The starting design is an antibody Fv that sits against strands and loops of phosphoribosyl-AMP cyclohydrolase from Clostridium botulinum. Every structure and outcome here is a model's prediction, not an experimental measurement.

Target: MNLQEILKEIDFKKGEGLIPTIIQDFYSGEVLMLAYMNKESLEKTIETNTTWFWSRSREELWNKGATSGNLQYVKSIHIDCDGDTLLIKVEQVGPACHTGHRSCFYTTLI

Starting design: VH: EVTLKESGPALVKPTQTLTLTCTFSGFSLNDFNESVGWIRQPPGKALEWLANINFLSKERYNPSLKNRLTISKDTSKNQVVLTMTNMDPVDTATYYCARDDEIAYDVWGQGTMVTVSS VL: DIQMTQSPSSLSASVGDRVTITCLASEDIDDKLAWYQQKPGKAPKLLIYAASNLYSGVPSRFSGSGSGTDYTLTISSLQPEDFATYYCQQYYRWPFTFGGGTKVEIK

Here is the predicted structure of the unmutated complex.
Amino acid sequence: MNLQEILKEIDFKKGEGLIPTIIQDFYSGEVLMLAYMNKESLEKTIETNTTWFWSRSREELWNKGATSGNLQYVKSIHIDCDGDTLLIKVEQVGPACHTGHRSCFYTTLI
Amino acid sequence: EVTLKESGPALVKPTQTLTLTCTFSGFSLNDFNESVGWIRQPPGKALEWLANINFLSKERYNPSLKNRLTISKDTSKNQVVLTMTNMDPVDTATYYCARDDEIAYDVWGQGTMVTVSS
Amino acid sequence: DIQMTQSPSSLSASVGDRVTITCLASEDIDDKLAWYQQKPGKAPKLLIYAASNLYSGVPSRFSGSGSGTDYTLTISSLQPEDFATYYCQQYYRWPFTFGGGTKVEIK
């Protein structure tokens, strides 16, 4: 499936050009983080086989882990049934969270 | 090892244009998430952010210095250039360039003192 | 623009003292907060990034805490080499902004 065919499966309209993207550890199944992609960041993710996101606050692209070395290598990309949420399974190098935790979901409320 | 060094004139007359060059090594602005910023500090005063240019050539400017600043890069020479027009004695400061690679400005140049006076 | 209010503007302390510096952001900055140390005549050095992460080579007596709008730099036991001015900076949104600085002086 080429890039244009992939992009047709994605509803960017609902998020005004952005799609929420869930990152899951391919090997353990642990949900690691959630961030946002636009078309360009998804294109770079596919091109580089590492995750790229759109920062809503800085209005710019960023490559997760490029500096720390804690990169997320893409293993598979999934779209939900409505086409408005991505699930990307990754090989996560080191911690996914800036706190040093493997996952950003380290706080339990219940 | 990442290093940065500022170069340019030590003395500028009011109304003249200041051009500063940041020459760096140990990284490239072709590397993902790399950026270079400029920060100044008047004698005895706080730090003030001026401008930034990233690996995708996106430019950002301090809006309080409206239209006086231009930032550019030459990736092949590992250089970033800041131009500031219409210099005034209040612009007297030490000017720093610094590297940002997806976190804060983690490596700074030594700074260059620029004095604006007749 | 996000305003960064740093307090105190100066303090005097003795070697061995616990020193606390605060930084208040005018809006939530999602832990995108850095702390710098600057000695006279020298460039700033990064101490803490992402509010609480110790930068490489920085002594463990430095720590950062806080969230949202309220952030704190702590020096657990002040050393002679820690006399300097300290700055916070947000990097959550452009333009980046610095606090006014805290000068730490020997008592």
């Amino acid at each position: 499936m080429n890039l244009q065919e992939i992009l047709k499966e994605i509803d960017f309209k609902k998020g005004e050009g952005l799609i929420p993207t869930i990152i899951q550890d391919f090997y353990s199944g642990e949900v690691l983080m959630l961030a946002y992609m636009n078309k360009e960041s998804l294109e770079k993710t596919i091109e580089t086989n590492t995750t790229w996101f759109w920062s809503r606050s800085r209005e710019e692209l960023w490559n997760k882990g490029a500096t720390s070395g804690n990169l997320q290598y893409v293993k598979s990309i999934h779209i939900d049934c409505d086409g408005d949420t991505l699930l990307i399974k990754v090989e996560q190098v080191g911690p996914a969270c800036h706190t040093g935790h493997r996952s950003c979901f380290y706080t339990t409320l219940i | 090892e990442v290093t940065l060094k500022e170069s340019g004139p030590a003395l500028v007359k009011p109304t003249q244009t200041l051009t500063l060059t940041c020459t760096f090594s140990g990284f490239s602005l072709n590397d993902f998430n790399e950026s270079v910023g400029w920060i100044r500090q008047p004698p005895g005063k706080a730090l003030e952010w001026l401008a930034n240019i990233n690996f995708l050539s996106k430019e950002r400017y301090n809006p309080s210095l409206k239209n006086r600043l231009t930032i550019s890069k030459d990736t092949s020479k590992n250089q970033v250039v800041l131009t500031m027009t219409n210099m005034d004695p209040v612009d007297t400061a030490t000017y720093y360039c610094a590297r940002d690679d997806e976190i804060a400005y983690d490596v700074w140049g030594q700074g260059t003192m620029v004095t604006v006076s007749s | 623009d996000i305003q960064m209010t740093q307090s105190p503007s100066s303090l005097s302390a003795s070697v061995g003292d616990r020193v606390t510096i605060t930084c208040l952001a005018s809006e939530d900055i999602d832990d995108k907060l850095a702390w710098y140390q600057q000695k006279p005549g020298k460039a700033p050095k990064l101490l803490i990034y992402a509010a609480s992460n110790l930068y490489s080579g920085v002594p463990s007596r430095f720590s950062g805490s806080g969230s949202g709008t309220d952030y704190t730099l702590t020096i657990s036991s002040l050393q002679p080499e820690d006399f300097a001015t300290y700055y916070c900076q947000q990097y959550y949104r452009w333009p980046f902004t610095f606090g006014g600085g805290t000068k730490v002086e020997i008592k």

Numbering is sequential along each chain, and binder residues are marked VH or VL. CDR-H1 and CDR-H2 cover the strands bearing target W52, L61 and N63. Target R58, in a loop, forms a salt bridge with VH D100 and lies against VL W94 and VL F96.

Round 1. Is VH F55T, in CDR-H2, harmful or helpful to the complex?

Prediction: Harmful. The phenylalanine rests against target W52, whereas the threonine cannot be placed reliably. A small polar side chain probably covers the broad indole ring poorly.

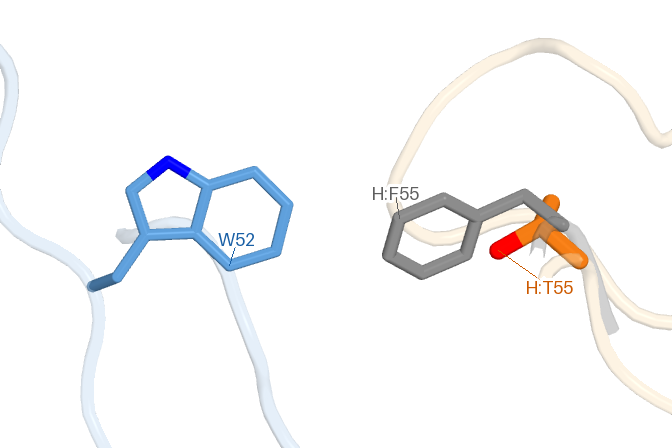
VH F55T beside target W52, with the old side chain gray, the new one orange and target residues blue. In every panel, a dashed line is a polar contact in that particular model; some don't hold up in repeat predictions, and the text doesn't count them.

Round 2. The variant with VH L56Q and VL W94Y binds about as well as the current lead: true or false?

Prediction: True, about equally. In CDR-H2, glutamine keeps leucine's contact with target L61 and adds a hydrogen bond to target E40. In CDR-L3, tyrosine still lies against target R58, and hydrogen-bonds to it instead of target E60. The mutations may be neutral or may cancel, and neither is carried forward.

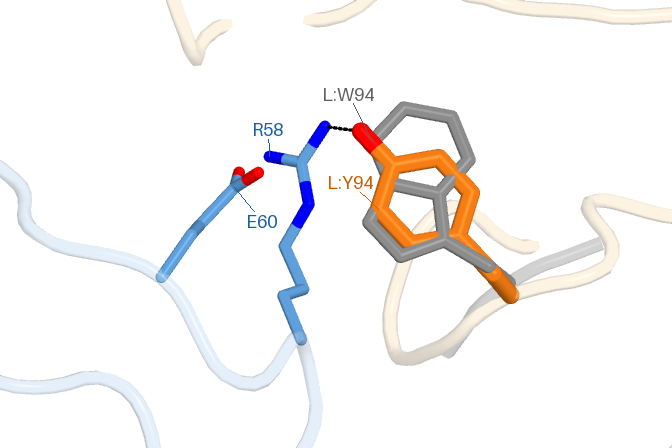
VL W94Y with target R58 and E60.

Round 3. Will VL N53E and VL R93S let the binder engage the target more strongly?

Prediction: No, less strongly. VL N53 in CDR-L2 hydrogen-bonds to the backbone of target H98, while VL R93 in CDR-L3 grazes target S57 and R58. Both replacements have uncertain positions. Glutamate lacks asparagine's hydrogen-bond donor, which may contribute.

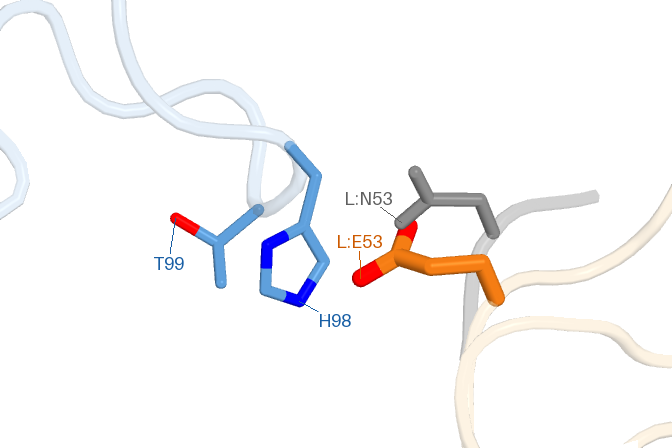
VL N53E with target H98 and T99.

Round 4. Would you keep or drop the variant with VH F55M and VL Y91W?

Prediction: Drop it; modelled binding suffers greatly. Methionine removes the ring facing target W52, and tryptophan enlarges a CDR-L3 residue that only brushes target R58. Neither settles into a clear position, so lost packing and crowding are both possible.

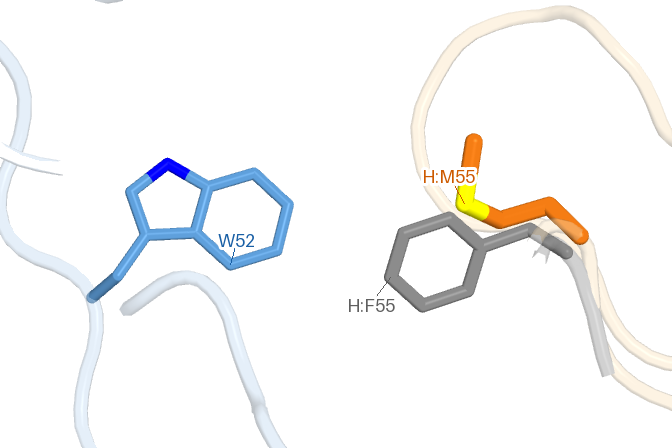
VH F55M near target W52, with the variant laid onto the earlier design's pose.

Round 5. Is VH F55I with VL R93E harmful or helpful?

Prediction: Very harmful. Branched isoleucine replaces the flat ring against target W52, and the charge reverses near target S57 and R58. The new geometry is unclear, and either mutation could be responsible.

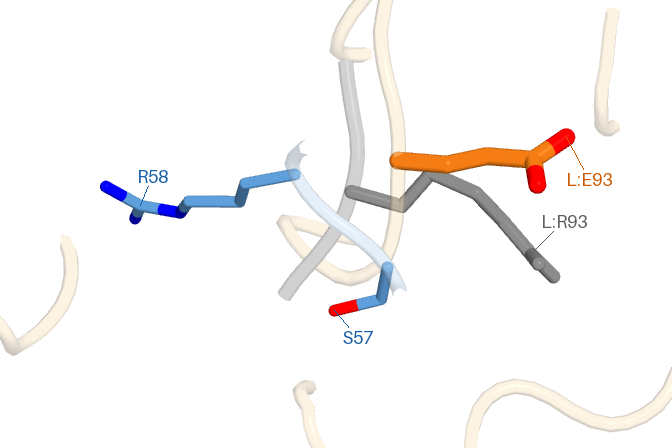
VL R93E with target S57 and R58.

Round 6. The VH F32P variant and the current lead bind about equally: true or false?

Prediction: False; the variant is expected to bind far better and becomes the current lead. In CDR-H1, phenylalanine touches target T48, W52 and N63, while proline keeps only W52 and N63. The contacts do not explain the gain, though proline may stiffen the loop in a suitable shape.

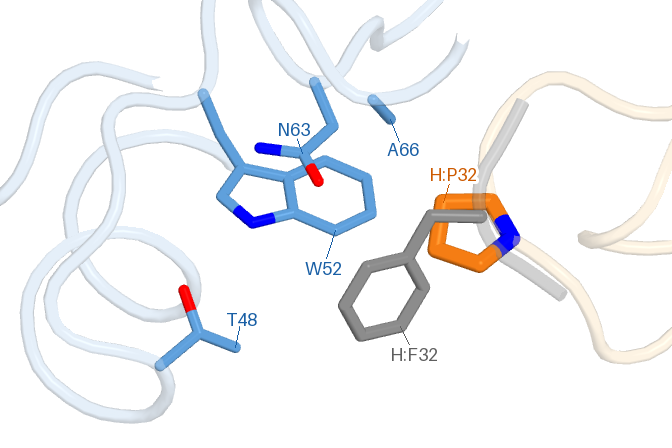
VH F32P with target T48, W52, N63 and A66.

Round 7. Will VH L56H and VL Y92I strengthen the binder's hold?

Prediction: No, the computed hold is much weaker. Histidine still meets target L61. In CDR-L3, isoleucine keeps the backbone hydrogen bond to target S57 but loses tyrosine's packing there. That loss may matter, although histidine could share the blame.

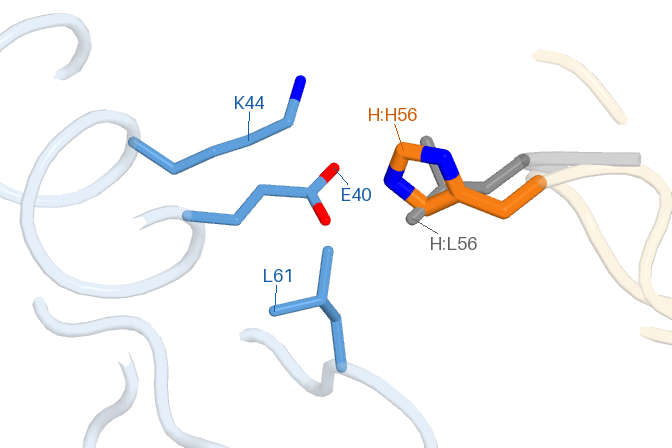
VH L56H with target E40, K44 and L61.

Round 8. Would you keep or drop VH N33Y with VL Y91P?

Prediction: Drop it; predicted binding falls sharply. VH N33 in CDR-H1 nestles against target W62 and N63 and hydrogen-bonds to the latter's backbone. Tyrosine may be too large for that fit, and proline may distort CDR-L3 near target R58, but neither is placed with confidence.

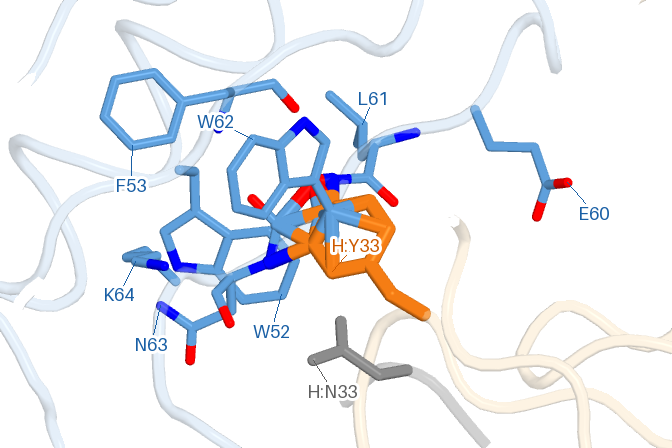
VH N33Y among target residues including W52, W62 and N63.

Round 9. Do VH F55V and VH D100Q harm or help the complex?

Prediction: They harm it greatly. Valine removes the ring against target W52, and neutral glutamine in CDR-H3 cannot reproduce aspartate's salt bridge with target R58. The new positions are unresolved, and both losses plausibly count.

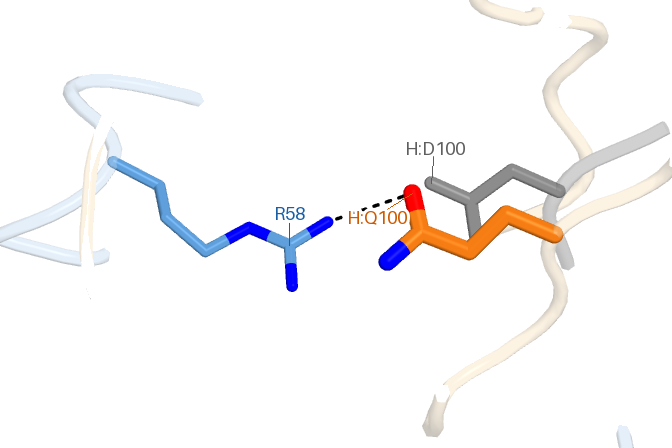
VH D100Q with target R58.

Round 10. VH F55Y with VH L56G leaves binding about the same: true or false?

Prediction: False; modelled binding is worse. Tyrosine stays against target W52 and adds a hydrogen bond to the backbone of target L61, but glycine gives up leucine's packing on that residue. Target E60 also loses its hydrogen bond with VL W94 and now lies near the like-charged VH E102. These costs seem to outweigh the gains, which include contact between VL A50 and target H98.

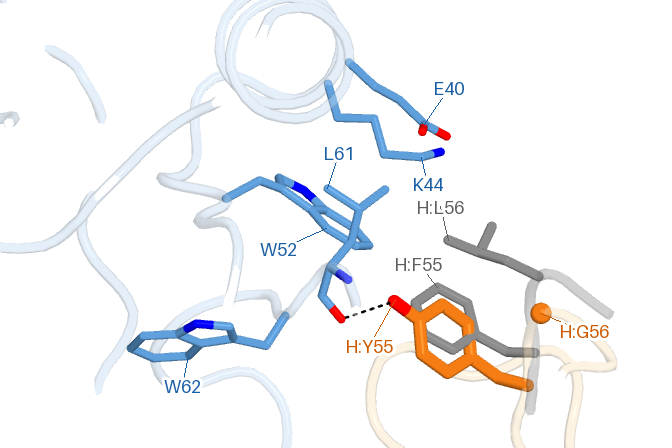
VH F55Y and VH L56G with target E40, K44, W52, L61 and W62.

Round 11. Will VH N54E and VL Y91N let the binder engage more strongly?

Prediction: No, far less strongly. VH N54 in CDR-H2 only skims target E60, as VL Y91 does target R58, and neither replacement has a dependable position. An acid beside target E60 may be repelled, or the tyrosine may be needed to support its loop.

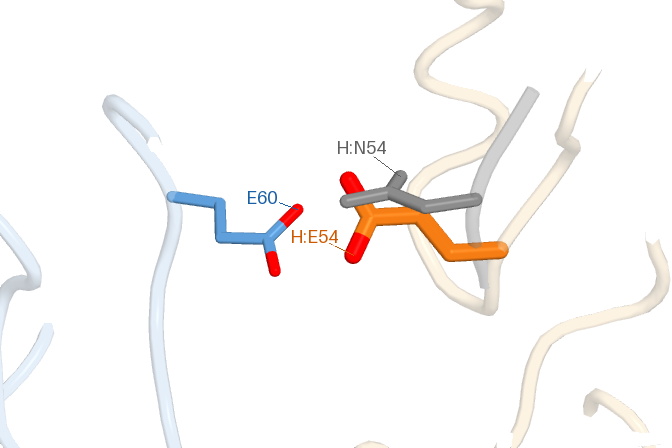
VH N54E with target E60.

Round 12. Would you keep or drop VH R60K with VL Y92Q?

Prediction: Drop it; computed binding suffers. In CDR-H2, arginine hydrogen-bonds to the backbone of target R58 and E59, whereas lysine forms a salt bridge with target E59. Glutamine preserves tyrosine's contacts with target S57, but VL W94 loses its bond to target E60. An exposed charge pair may be a poor trade for the backbone bonds.

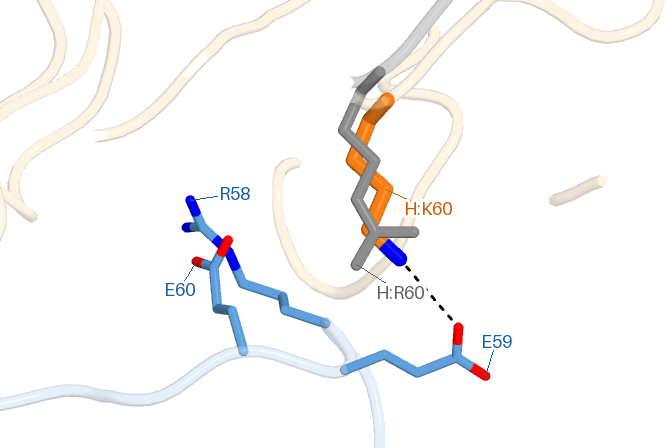
VH R60K with target R58, E59 and E60.

Round 13. Is VH D100Y with VL W94K harmful or helpful?

Prediction: Very harmful. Target R58 loses both its acidic partner and the tryptophan that lies against it, which also hydrogen-bonds to its backbone and to target E60. Where the replacements sit is uncertain, but lysine could repel the arginine.

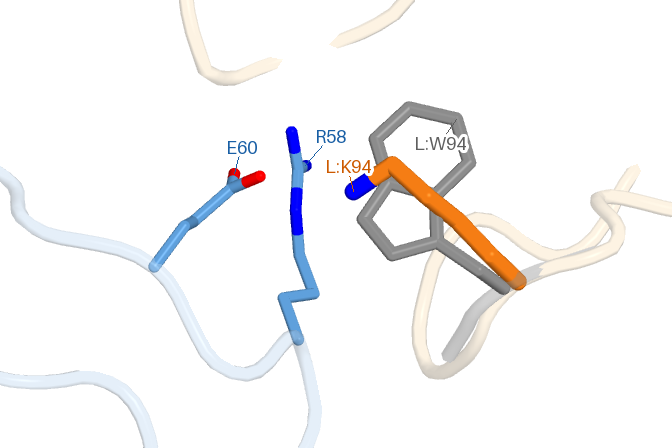
VL W94K near target R58 and E60, with the variant laid onto the earlier design's pose.

Round 14. The variant with VH L56Q and VH I103F binds about as well as the current lead: true or false?

Prediction: False; it is expected to bind better and takes the lead. Glutamine again reaches target E40, in a helix, while staying against target L61. In CDR-H3, isoleucine has no lasting contact, but phenylalanine meets target T67. The neutral result in round 2 hints that the ring matters, though neither mutation is tested alone.

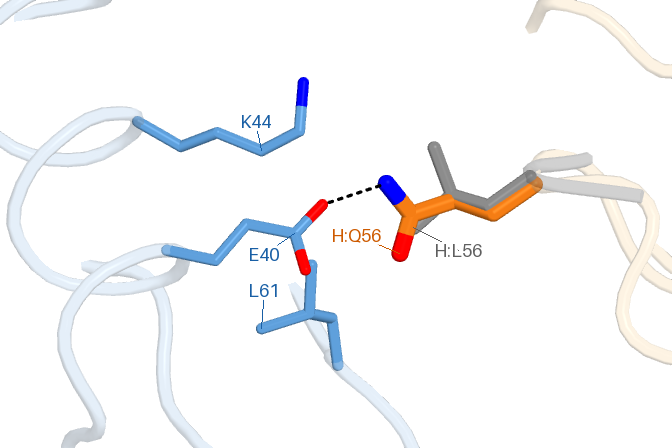
VH L56Q with target E40, K44 and L61.

Round 15. Will VH D101T, in CDR-H3, let the binder engage more strongly?

Prediction: No, about as strongly. Threonine still touches target T67, but aspartate's backbone hydrogen bond to it disappears, as does the packing from VH F103. The contacts do not show why this costs so little. The current lead stands.

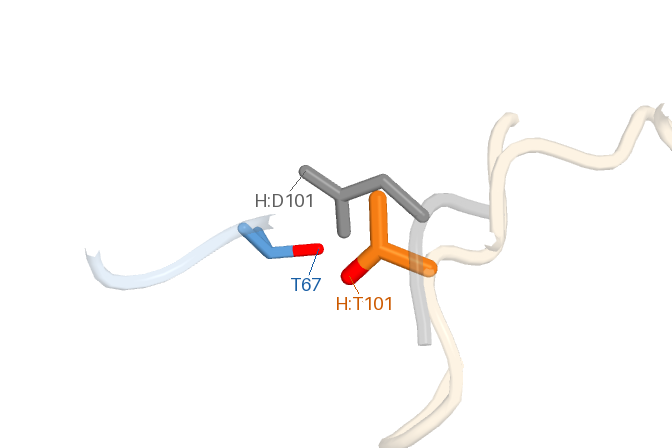
VH D101T with target T67.

Round 16. Would you keep or drop VH D100E with VH D101T?

Prediction: Keep it; predicted binding improves, making this the current lead. Glutamate preserves the salt bridge with target R58. Threonine now both touches and hydrogen-bonds to target T67, and VH F103 stays in contact. Since VH D101T alone is neutral, the longer acid probably helps, by itself or by letting its neighbour sit better.

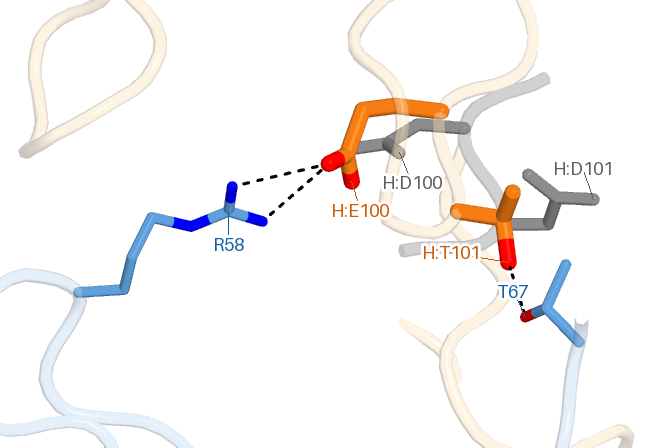
VH D100E and VH D101T with target R58 and T67.

Round 17. Is VH R60H harmful or helpful to the complex?

Prediction: Harmful. The shorter histidine scarcely reaches target R58 and loses arginine's bonds to the backbone of target R58 and E59. New hydrogen bonds, from VH N54 to target E60 and from VH K58 to the backbone of target E59, apparently fail to compensate.

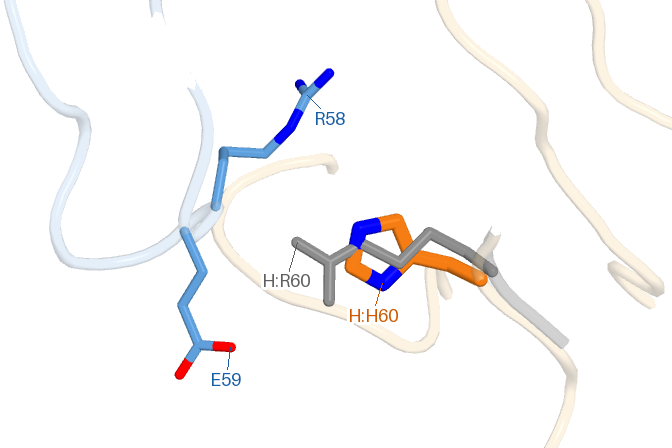
VH R60H with target R58 and E59.

The best design overall comes from round 16 and carries F32P, L56Q, D100E, D101T and I103F, all in VH. It is predicted to bind far better than the start, with a confidently modelled interface.

Final design: VH: EVTLKESGPALVKPTQTLTLTCTFSGFSLNDPNESVGWIRQPPGKALEWLANINFQSKERYNPSLKNRLTISKDTSKNQVVLTMTNMDPVDTATYYCARETEFAYDVWGQGTMVTVSS VL: DIQMTQSPSSLSASVGDRVTITCLASEDIDDKLAWYQQKPGKAPKLLIYAASNLYSGVPSRFSGSGSGTDYTLTISSLQPEDFATYYCQQYYRWPFTFGGGTKVEIK

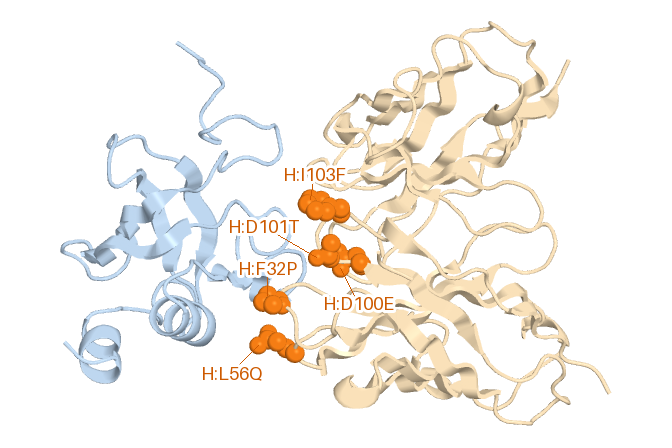
The whole final complex, with the target pale blue, the binder pale orange and side chains that differ from the start as orange spheres.

The predictions favor surrounding target R58 with an acid at VH 100 and aromatic rings at VL 94 and VL 96, while arginine at VH 60 holds the nearby backbone and tyrosine at VL 92 covers target S57. Over target W52, W62 and N63, they favor proline at VH 32, the largest gain, alongside asparagine at VH 33 and phenylalanine at VH 55. Glutamine at VH 56 suits target E40 and L61, and asparagine at VL 53 suits the backbone of target H98. Target T67 is best met by VH T101 and VH F103, with glutamate as the acid at VH 100.

They disfavor threonine at VH 55 and histidine at VH 60. With less certainty, because the mutations come in pairs, they also argue against other nonaromatic residues at VH 55, glycine at VH 56, bulk at VH 33, replacing VL Y91, removing the acid that meets target R58, and placing like charges beside target R58 or E60.